The site on this DUF4426 domain-containing protein mixes hydrophobic side chains from helices and strands with a scattering of charged, mostly acidic, ones, so a binder has to accommodate both kinds of surface. The starting point is a helical minibinder of 88 residues. All structures and outcomes here are computed predictions, with no bench measurements behind them.

Target: MRLKKLFLGLICCSASIHLLASPTEFDQYLINKQILNNDFKIKNTQALNEILDVISVEDSRTLPFQVDQNMLMEQYNLRADHVEIQGIITTPDFAQFEQSIGVKEVKQLIKKNTLQNCHLLFEHEFQRKNPYAVKLVLASEKETYQLTIPNTECKF

Starting binder: MSRDRRRRREDQLERLMRRLRRIFRRFRRLAGDDDDYEDDIAEFYRLIREYRKDRGRDEHKYAILGAIMDPIYELMYKLFGFDDDDDD

Modelled complex:
Amino acid sequence: MRLKKLFLGLICCSASIHLLASPTEFDQYLINKQILNNDFKIKNTQALNEILDVISVEDSRTLPFQVDQNMLMEQYNLRADHVEIQGIITTPDFAQFEQSIGVKEVKQLIKKNTLQNCHLLFEHEFQRKNPYAVKLVLASEKETYQLTIPNTECKF
Amino acid sequence: MSRDRRRRREDQLERLMRRLRRIFRRFRRLAGDDDDYEDDIAEFYRLIREYRKDRGRDEHKYAILGAIMDPIYELMYKLFGFDDDDDD
């Protein structure tokens, strides 16, 4: 447990702080403004996107950011029908890993891991209760992995 | 240098908030209730202020990419080792 598995322990600790409260305060604000109905269905897409323009500027305030040795986050942009997430894979020797297991297999791992984190990816109820997708772009030195994950592939 | 970029982002946010102010005013006027749009704007400014204070927001964004990469990093460890005996 306490050996070199600290990365796994950190993931488990992150799960223990699952304050992925739903509905979020932002969902409640949008309901109060009648942008969502009480079932979190979008009533006013234009107003939502105008608010999300401001939210995206705030989300981008600290980007790009080197999250750890493995990832530089470049973009996180919420929209009414998708969230765009961009990162650069900075893991040492990642190209050797890609060559060893294959680019297709890396993409399958990325998709598998993405789908195992649906509550984290679709944080707000408006993202779960309306047509919505995560658009993920992860670039390594030699490859660009692009995935679009609709919320219909998730279980909430 | 980065302070100048931060100031430009604050200016961009202020311009977006002015645009949002005009939009809320239009929505209130169309609804026949044009005396409350300033309250809508003030409430949204408070939401944005709380958003800026909430470092948990940044941690959430970063946790997404960590969750995607951590199992891949673990697989790399198993295949190539973080073996500390790479000793040439």
């Amino acid at each position: 447990m306490r050996l070199k598995k600290l990365f796994l322990g950190l993931i488990c600790c992150s799960a223990s702080i699952h304050l992925l409260a739903s509905p979020t305060e932002f969902d409640q604000y949008l309901i109060n403004k009648q942008i969502l109905n009480n079932d979190f269905k979008i009533k006013n897409t234009q107003a939502l996107n105008e608010i999300l323009d401001v939210i995206s500027v705030e989300d981008s305030r600290t980007l790009p950011f080197q999250v750890d040795q493995n990832m530089l986050m470049e973009q996180y942009n919420l929209r009414a029908d998708h969230v765009e997430i961009q990162g650069i894979i900075t893991t040492p020797d990642f190209a050797q890993f890609e060559q060893s297991i294959g680019v297709k297999e890396v993409k399958q791992l990325i998709k598998k891991n993405t789908l195992q984190n649906c509550h984290l990816l679709f944080e707000h109820e408006f993202q779960r209760k309306n047509p919505y997708a995560v658009k993920l772009v992860l670039a390594s030195e030699k490859e660009t992995y692009q995935l679009t994950i609709p919320n219909t592939e998730c279980k909430f | 240098m980065s302070r100048d970029r931060r100031r430009r982002r604050e200016d961009q946010l202020e311009r977006l908030m002015r645009r949002l102010r005009r939009i809320f005013r239009r929505f209130r006027r169309l609804a026949g209730d044009d005396d409350d749009y300033e309250d809508d704007i003030a409430e949204f400014y408070r939401l944005i202020r709380e958003y800026r204070k909430d470092r948990g927001r940044d941690e959430h964004k970063y946790a997404i990419l960590g969750a995607i990469m951590d199992p891949i990093y673990e697989l790399m460890y198993k295949l190539f080792g973080f073996d500390d005996d790479d000793d040439d």

Each design is made from and compared with the parent, meaning the best design so far. Substitutions are always in the binder.

## Design 1: R9Q/E43L

R9Q/E43L leaves predicted binding about the same and is not kept. Leu43 in helix 2 still meets target Tyr29 but gives up a salt bridge to target Lys33, which therefore seems dispensable. Position 9 makes no consistent contact either way.

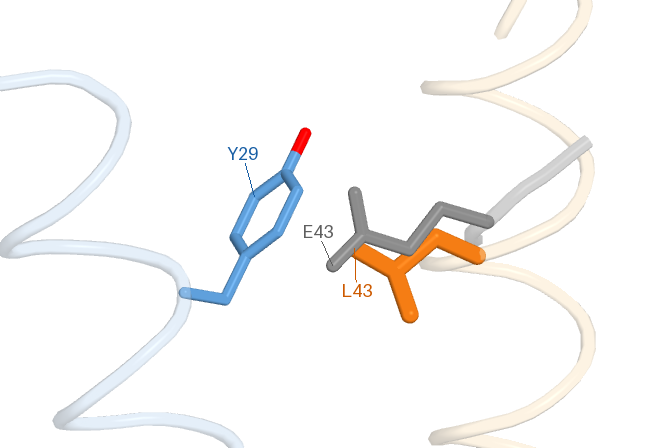
E43L beside target Tyr29, with the old side chain gray, the new one orange and the target blue. Here and below, any dashes link polar atoms that lie close in one sampled model; a bond that most other predictions lack is treated as absent in the text.

## Design 2: A63V/L65R

A63V/L65R is predicted to impair binding severely and is dropped. No reliable pose emerges. In the parent's helix 3, Ala63 only grazes target Leu120, while Leu65 nestles among target Met71, Met73 and Ile85. Burying a charge there is the likelier problem.

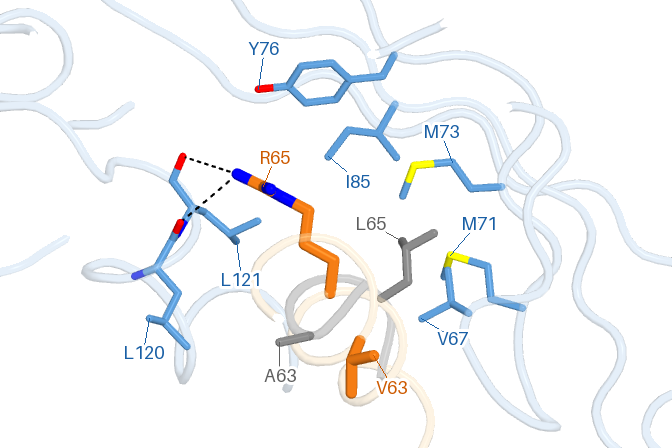
L65R and A63V with target Met71, Met73, Ile85 and Leu120.

## Design 3: L47V/I68R

L47V/I68R is predicted to bind far worse, so the parent stays. Binder Leu47 normally contacts target Phe26 and Tyr29, and binder Ile68 contacts target Ile110 and Leu136. Arginine probably suits that nonpolar patch poorly, though the variant cannot be placed confidently.

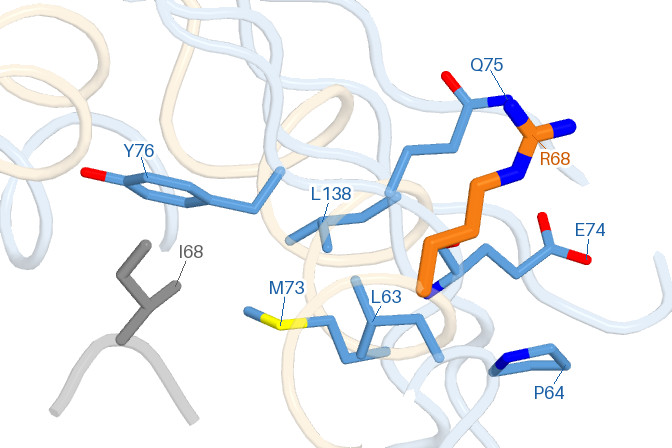
I68R overlaid on the parent's pose, with target Met73, Tyr76 and Leu138.

## Design 4: R52L/Y73M

R52L/Y73M is predicted to improve binding and becomes the parent. Removing binder Arg52 sacrifices a salt bridge to target Glu58 but also takes a positive charge away from target Arg61. Flexible Met73 keeps the tyrosine's contact with target Asn70 and adds target Thr91 and Phe94. Either substitution could supply the gain.

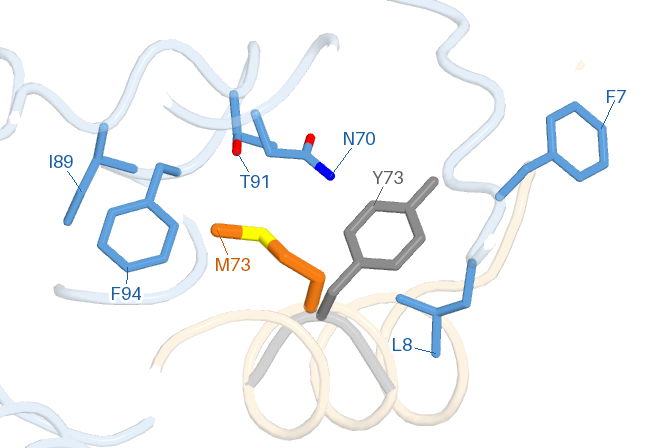
Y73M with target Asn70, Thr91 and Phe94.

## Design 5: I72Y/M73S

I72Y/M73S is predicted to weaken binding greatly and is discarded. Binder Ile72 sits against target Phe94, Phe97, Leu109 and Ile110, where tyrosine may be too bulky, and serine would lack Met73's reach. Without a trustworthy pose, both remain guesses.

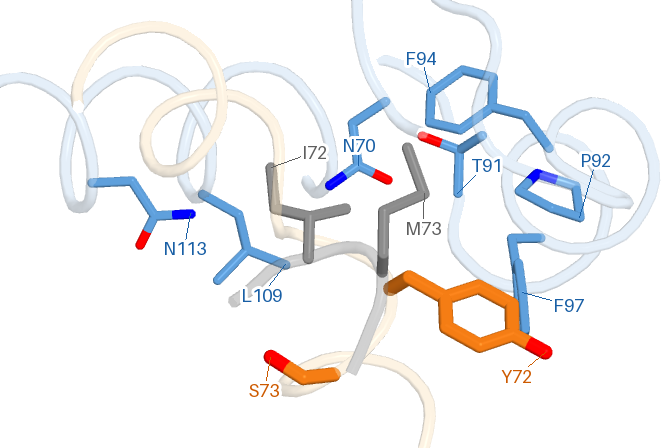
I72Y and M73S with target Asn70, Phe94, Phe97 and Leu109.

## Design 6: I72T/M73D

With I72T/M73D, predicted binding is far worse, and the parent stands. Again the pose is uncertain. A hydroxyl and a carboxylate would plausibly be costly to strip of water against the largely hydrophobic surface around target Phe94.

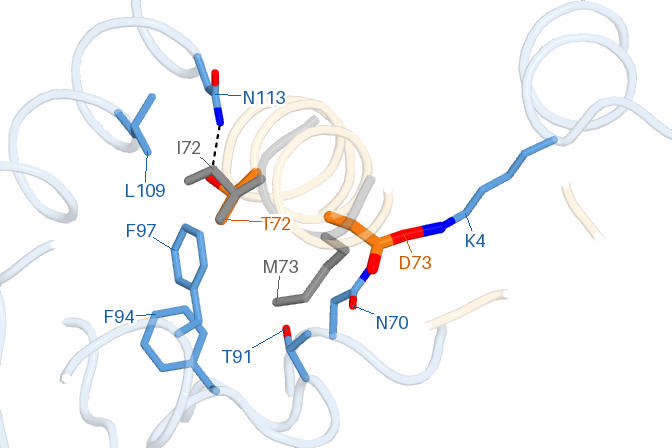
I72T and M73D with target Thr91, Phe94, Phe97 and Leu109.

## Design 7: R26H/E74H

R26H/E74H makes little predicted difference and is not retained. Binder Arg26's salt bridge to target Glu50 disappears, but binder Arg19 picks up that partner, perhaps compensating. Neither residue at position 74 engages the target steadily.

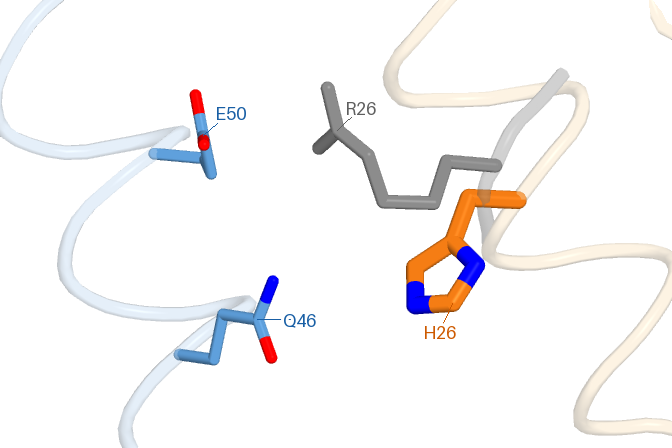
R26H with target Gln46 and Glu50.

## Design 8: R19Y/R26Y/A63M

R19Y/R26Y/A63M is predicted to impair binding and is set aside. The helix 1 tyrosines still touch the target, with Tyr26 hydrogen-bonding to target Gln46, but the salt bridges to target Asp53 and Glu50 are both gone. That loss may explain the result, although binder Met63, still against target Leu120, could contribute.

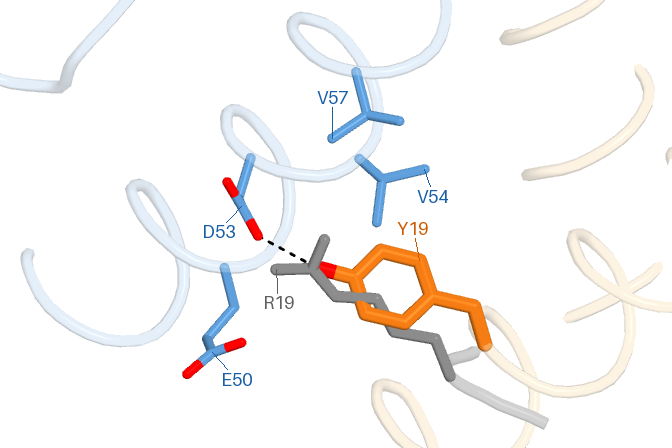
R19Y with target Glu50, Asp53 and Val54.

## Design 9: Y51N/R55D

The Y51N/R55D variant is predicted to bind worse and is dropped. Binder Arg55 pairs with target Glu123, whereas aspartate loses that bridge and adds negative charge near an acidic region. Asn51, replacing a tyrosine without stable contacts, merely brushes target Glu25.

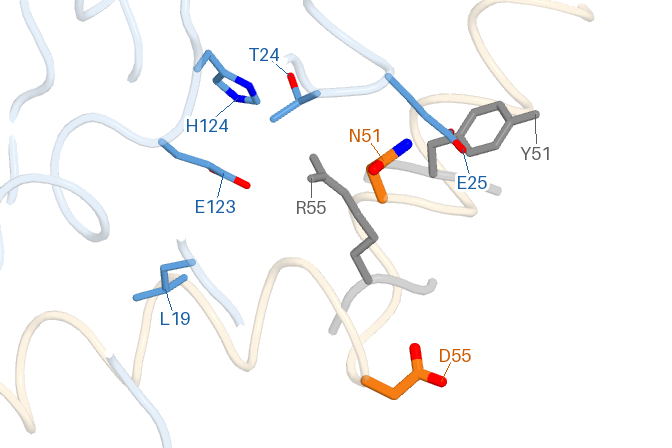
Y51N and R55D with target Glu25 and Glu123.

## Design 10: R57L/M69H

R57L/M69H is predicted to weaken binding, leaving the parent in place. Leu57 cannot make the arginine's salt bridges to target Asp59 and Glu123. His69 gains a hydrogen bond to target Thr91 but loses methionine's contacts with target Ile89 and Leu138. Both trades look unfavorable.

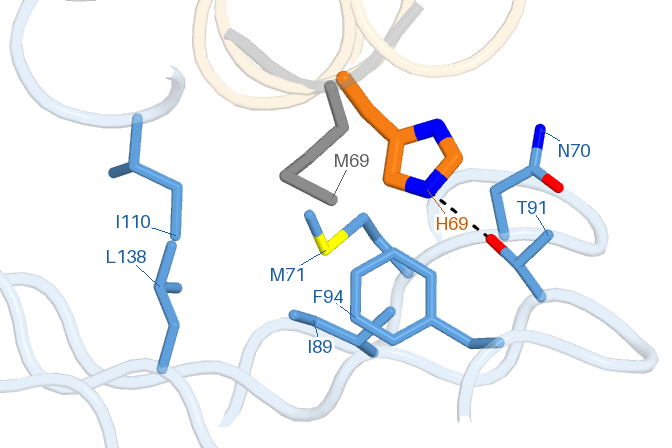
M69H with target Met71, Ile89, Thr91 and Leu138.

## Design 11: Y51L/Y62R

Y51L/Y62R is predicted to strengthen binding and is carried forward. Leu51 reaches target Phe26 and Ile55, where tyrosine had no lasting contact. Arg62 stays against target Val67 but leaves target Phe65, which binder Lys61 now touches. The leucine's added hydrophobic packing is a plausible cause, though it is not tested alone.

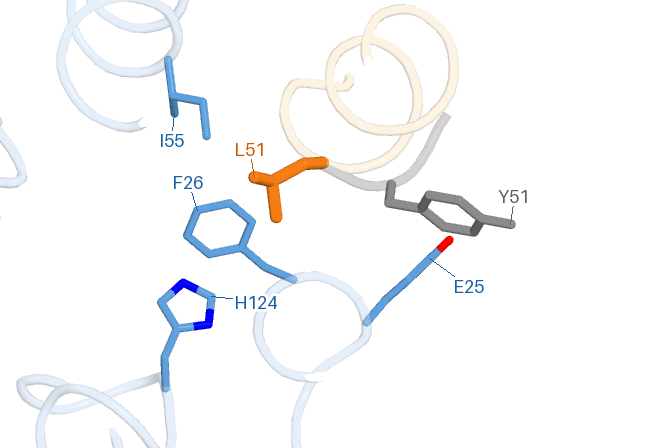
Y51L with target Phe26 and Ile55.

## Design 12: A63R/M76F

Predicted binding is essentially unchanged by A63R/M76F, and neither substitution is kept. Arg63 contacts target Leu120 as alanine did. Phe76 retains methionine's target partners Thr91, Phe94 and Phe97 and adds Asp93. Both positions apparently have room for more bulk.

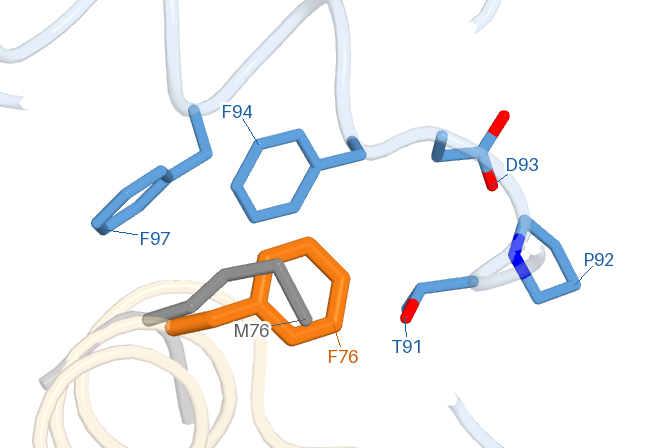
M76F with target Thr91, Asp93, Phe94 and Phe97.

## Design 13: L16R/F80V

L16R/F80V is predicted to bind worse and is discarded. Arg16 exchanges leucine's contact with target Glu58 for possible repulsion from target Arg61. The smaller Val80 meets target Asp93 and Gln96 but no longer reaches target Phe97 or Ser100, so lost aromatic packing may also matter.

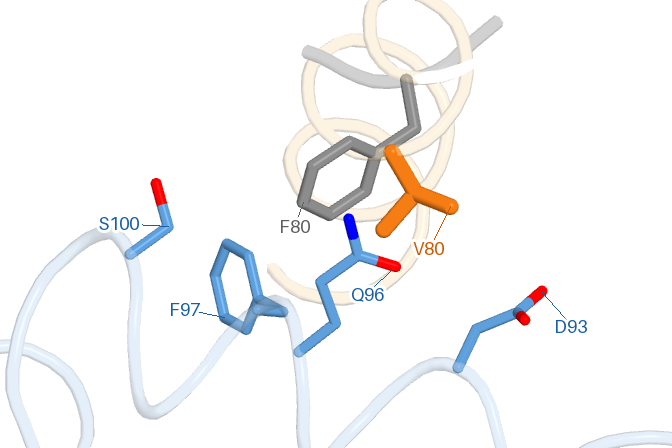
F80V with target Asp93, Gln96, Phe97 and Ser100.

## Design 14: L30I/I48L/I72A

L30I/I48L/I72A is predicted to improve binding and gives the new parent. Leu48 settles against target Ile55 and Glu58, where isoleucine only skimmed the surface, while position 30 stays out of the interface. Ala72 keeps only target Leu109 of its former partners, and binder Met69 now reaches target Ile110. The smaller residue may let helix 3 repack, or Leu48 may simply outweigh a loss.

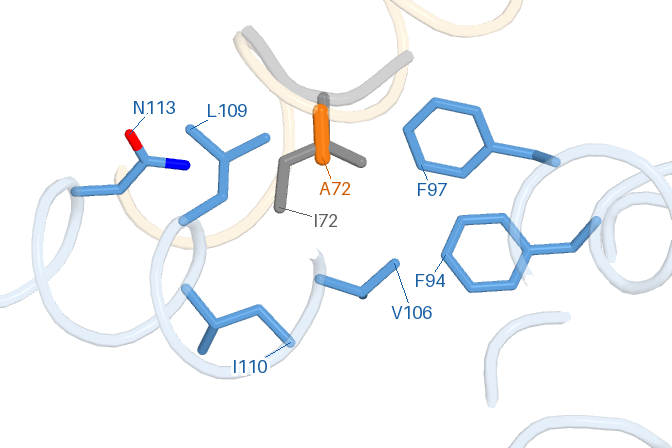
I72A with target Phe94, Phe97, Leu109 and Ile110.

## Design 15: D40E/K61I/F80Y

D40E/K61I/F80Y is predicted to weaken binding sharply and is rejected. The binder shifts, although Glu40 preserves the salt bridge to target Lys33. Ile61 keeps target Met73 but loses lysine's bridge to target Asp59 and its contacts with target Leu63 and Phe65. Tyr80 disengages from the target helix around Phe97. Either loss could be responsible.

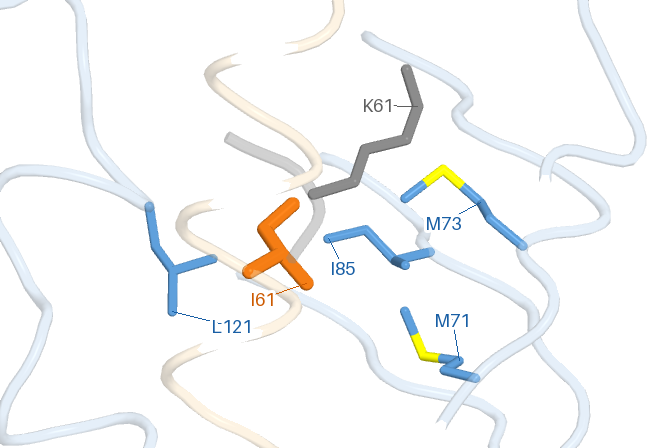
K61I with target Met71, Met73, Ile85 and Leu121.

## Design 16: R9H/L20W/F24M

R9H/L20W/F24M is predicted to bind much worse, so the parent remains. His9 gains a contact with target Arg61, Trp20 touches target Val54 less than leucine did, and Met24 loses a glancing contact with target Ile51. These modest differences do not explain so large a drop.

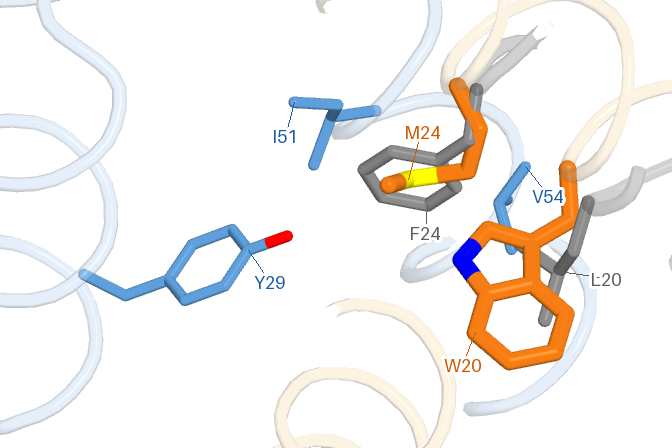
L20W and F24M with target Tyr29, Ile51 and Val54.

## Design 17: E50R/P71G

E50R/P71G is predicted to be roughly neutral and is not adopted. Arg50 gains a salt bridge to target Glu25. Meanwhile, target Asn113 loses most of its contact with position 71 and its hydrogen bond to binder Ile68's backbone. The effects may cancel.

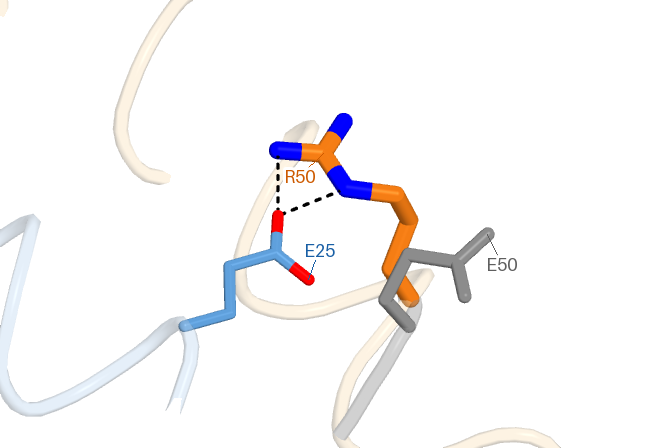
E50R with target Glu25.

## The resulting binder

The best design overall is design 14, carrying L30I/I48L/Y51L/R52L/Y62R/I72A/Y73M. It is predicted to bind far better than the start, with a confidently modelled interface.

Final binder: MSRDRRRRREDQLERLMRRLRRIFRRFRRIAGDDDDYEDDIAEFYRLLRELLKDRGRDEHKRAILGAIMDPAMELMYKLFGFDDDDDD

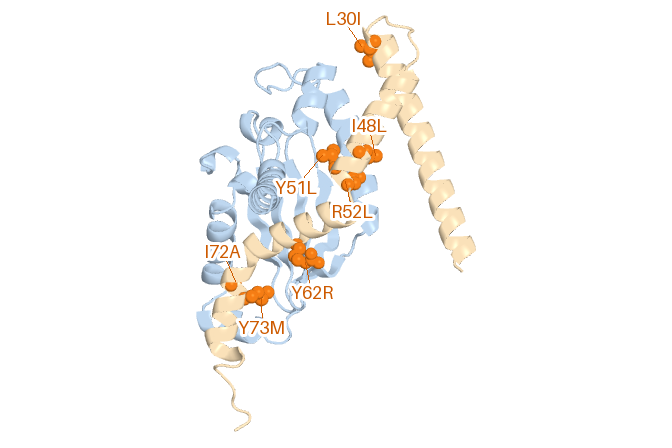
The final complex, with the target pale blue, the binder pale orange and side chains that differ from the start as orange spheres.

The predictions favor a hydrophobic face on helix 3, with binder Leu65, Ile68, Met69, Met73, Met76 and Phe80 covering the target's strands and its helices around Phe94 and Ile110. Alanine suffices at position 72, and position 76 accepts phenylalanine. On helix 2, they favor leucines at 48, 51 and 52, which join binder Phe44 and Leu47 along the target surface around Phe26, Ile55 and Glu58.

Around this core, the favored designs keep positive side chains facing target acids: binder Arg19 and Arg26 toward Asp53 and Glu50, and binder Arg55, Arg57 and Lys61 in the region of Asp59 and Glu123. Because the substitutions come in groups, individual roles remain inferences. With that caveat, the predictions argue against charged or polar replacements at 65, 68, 69 and 73, bulky aromatics at 20 and 72, replacing Phe80 with valine or tyrosine, and adding positive charge near target Arg61.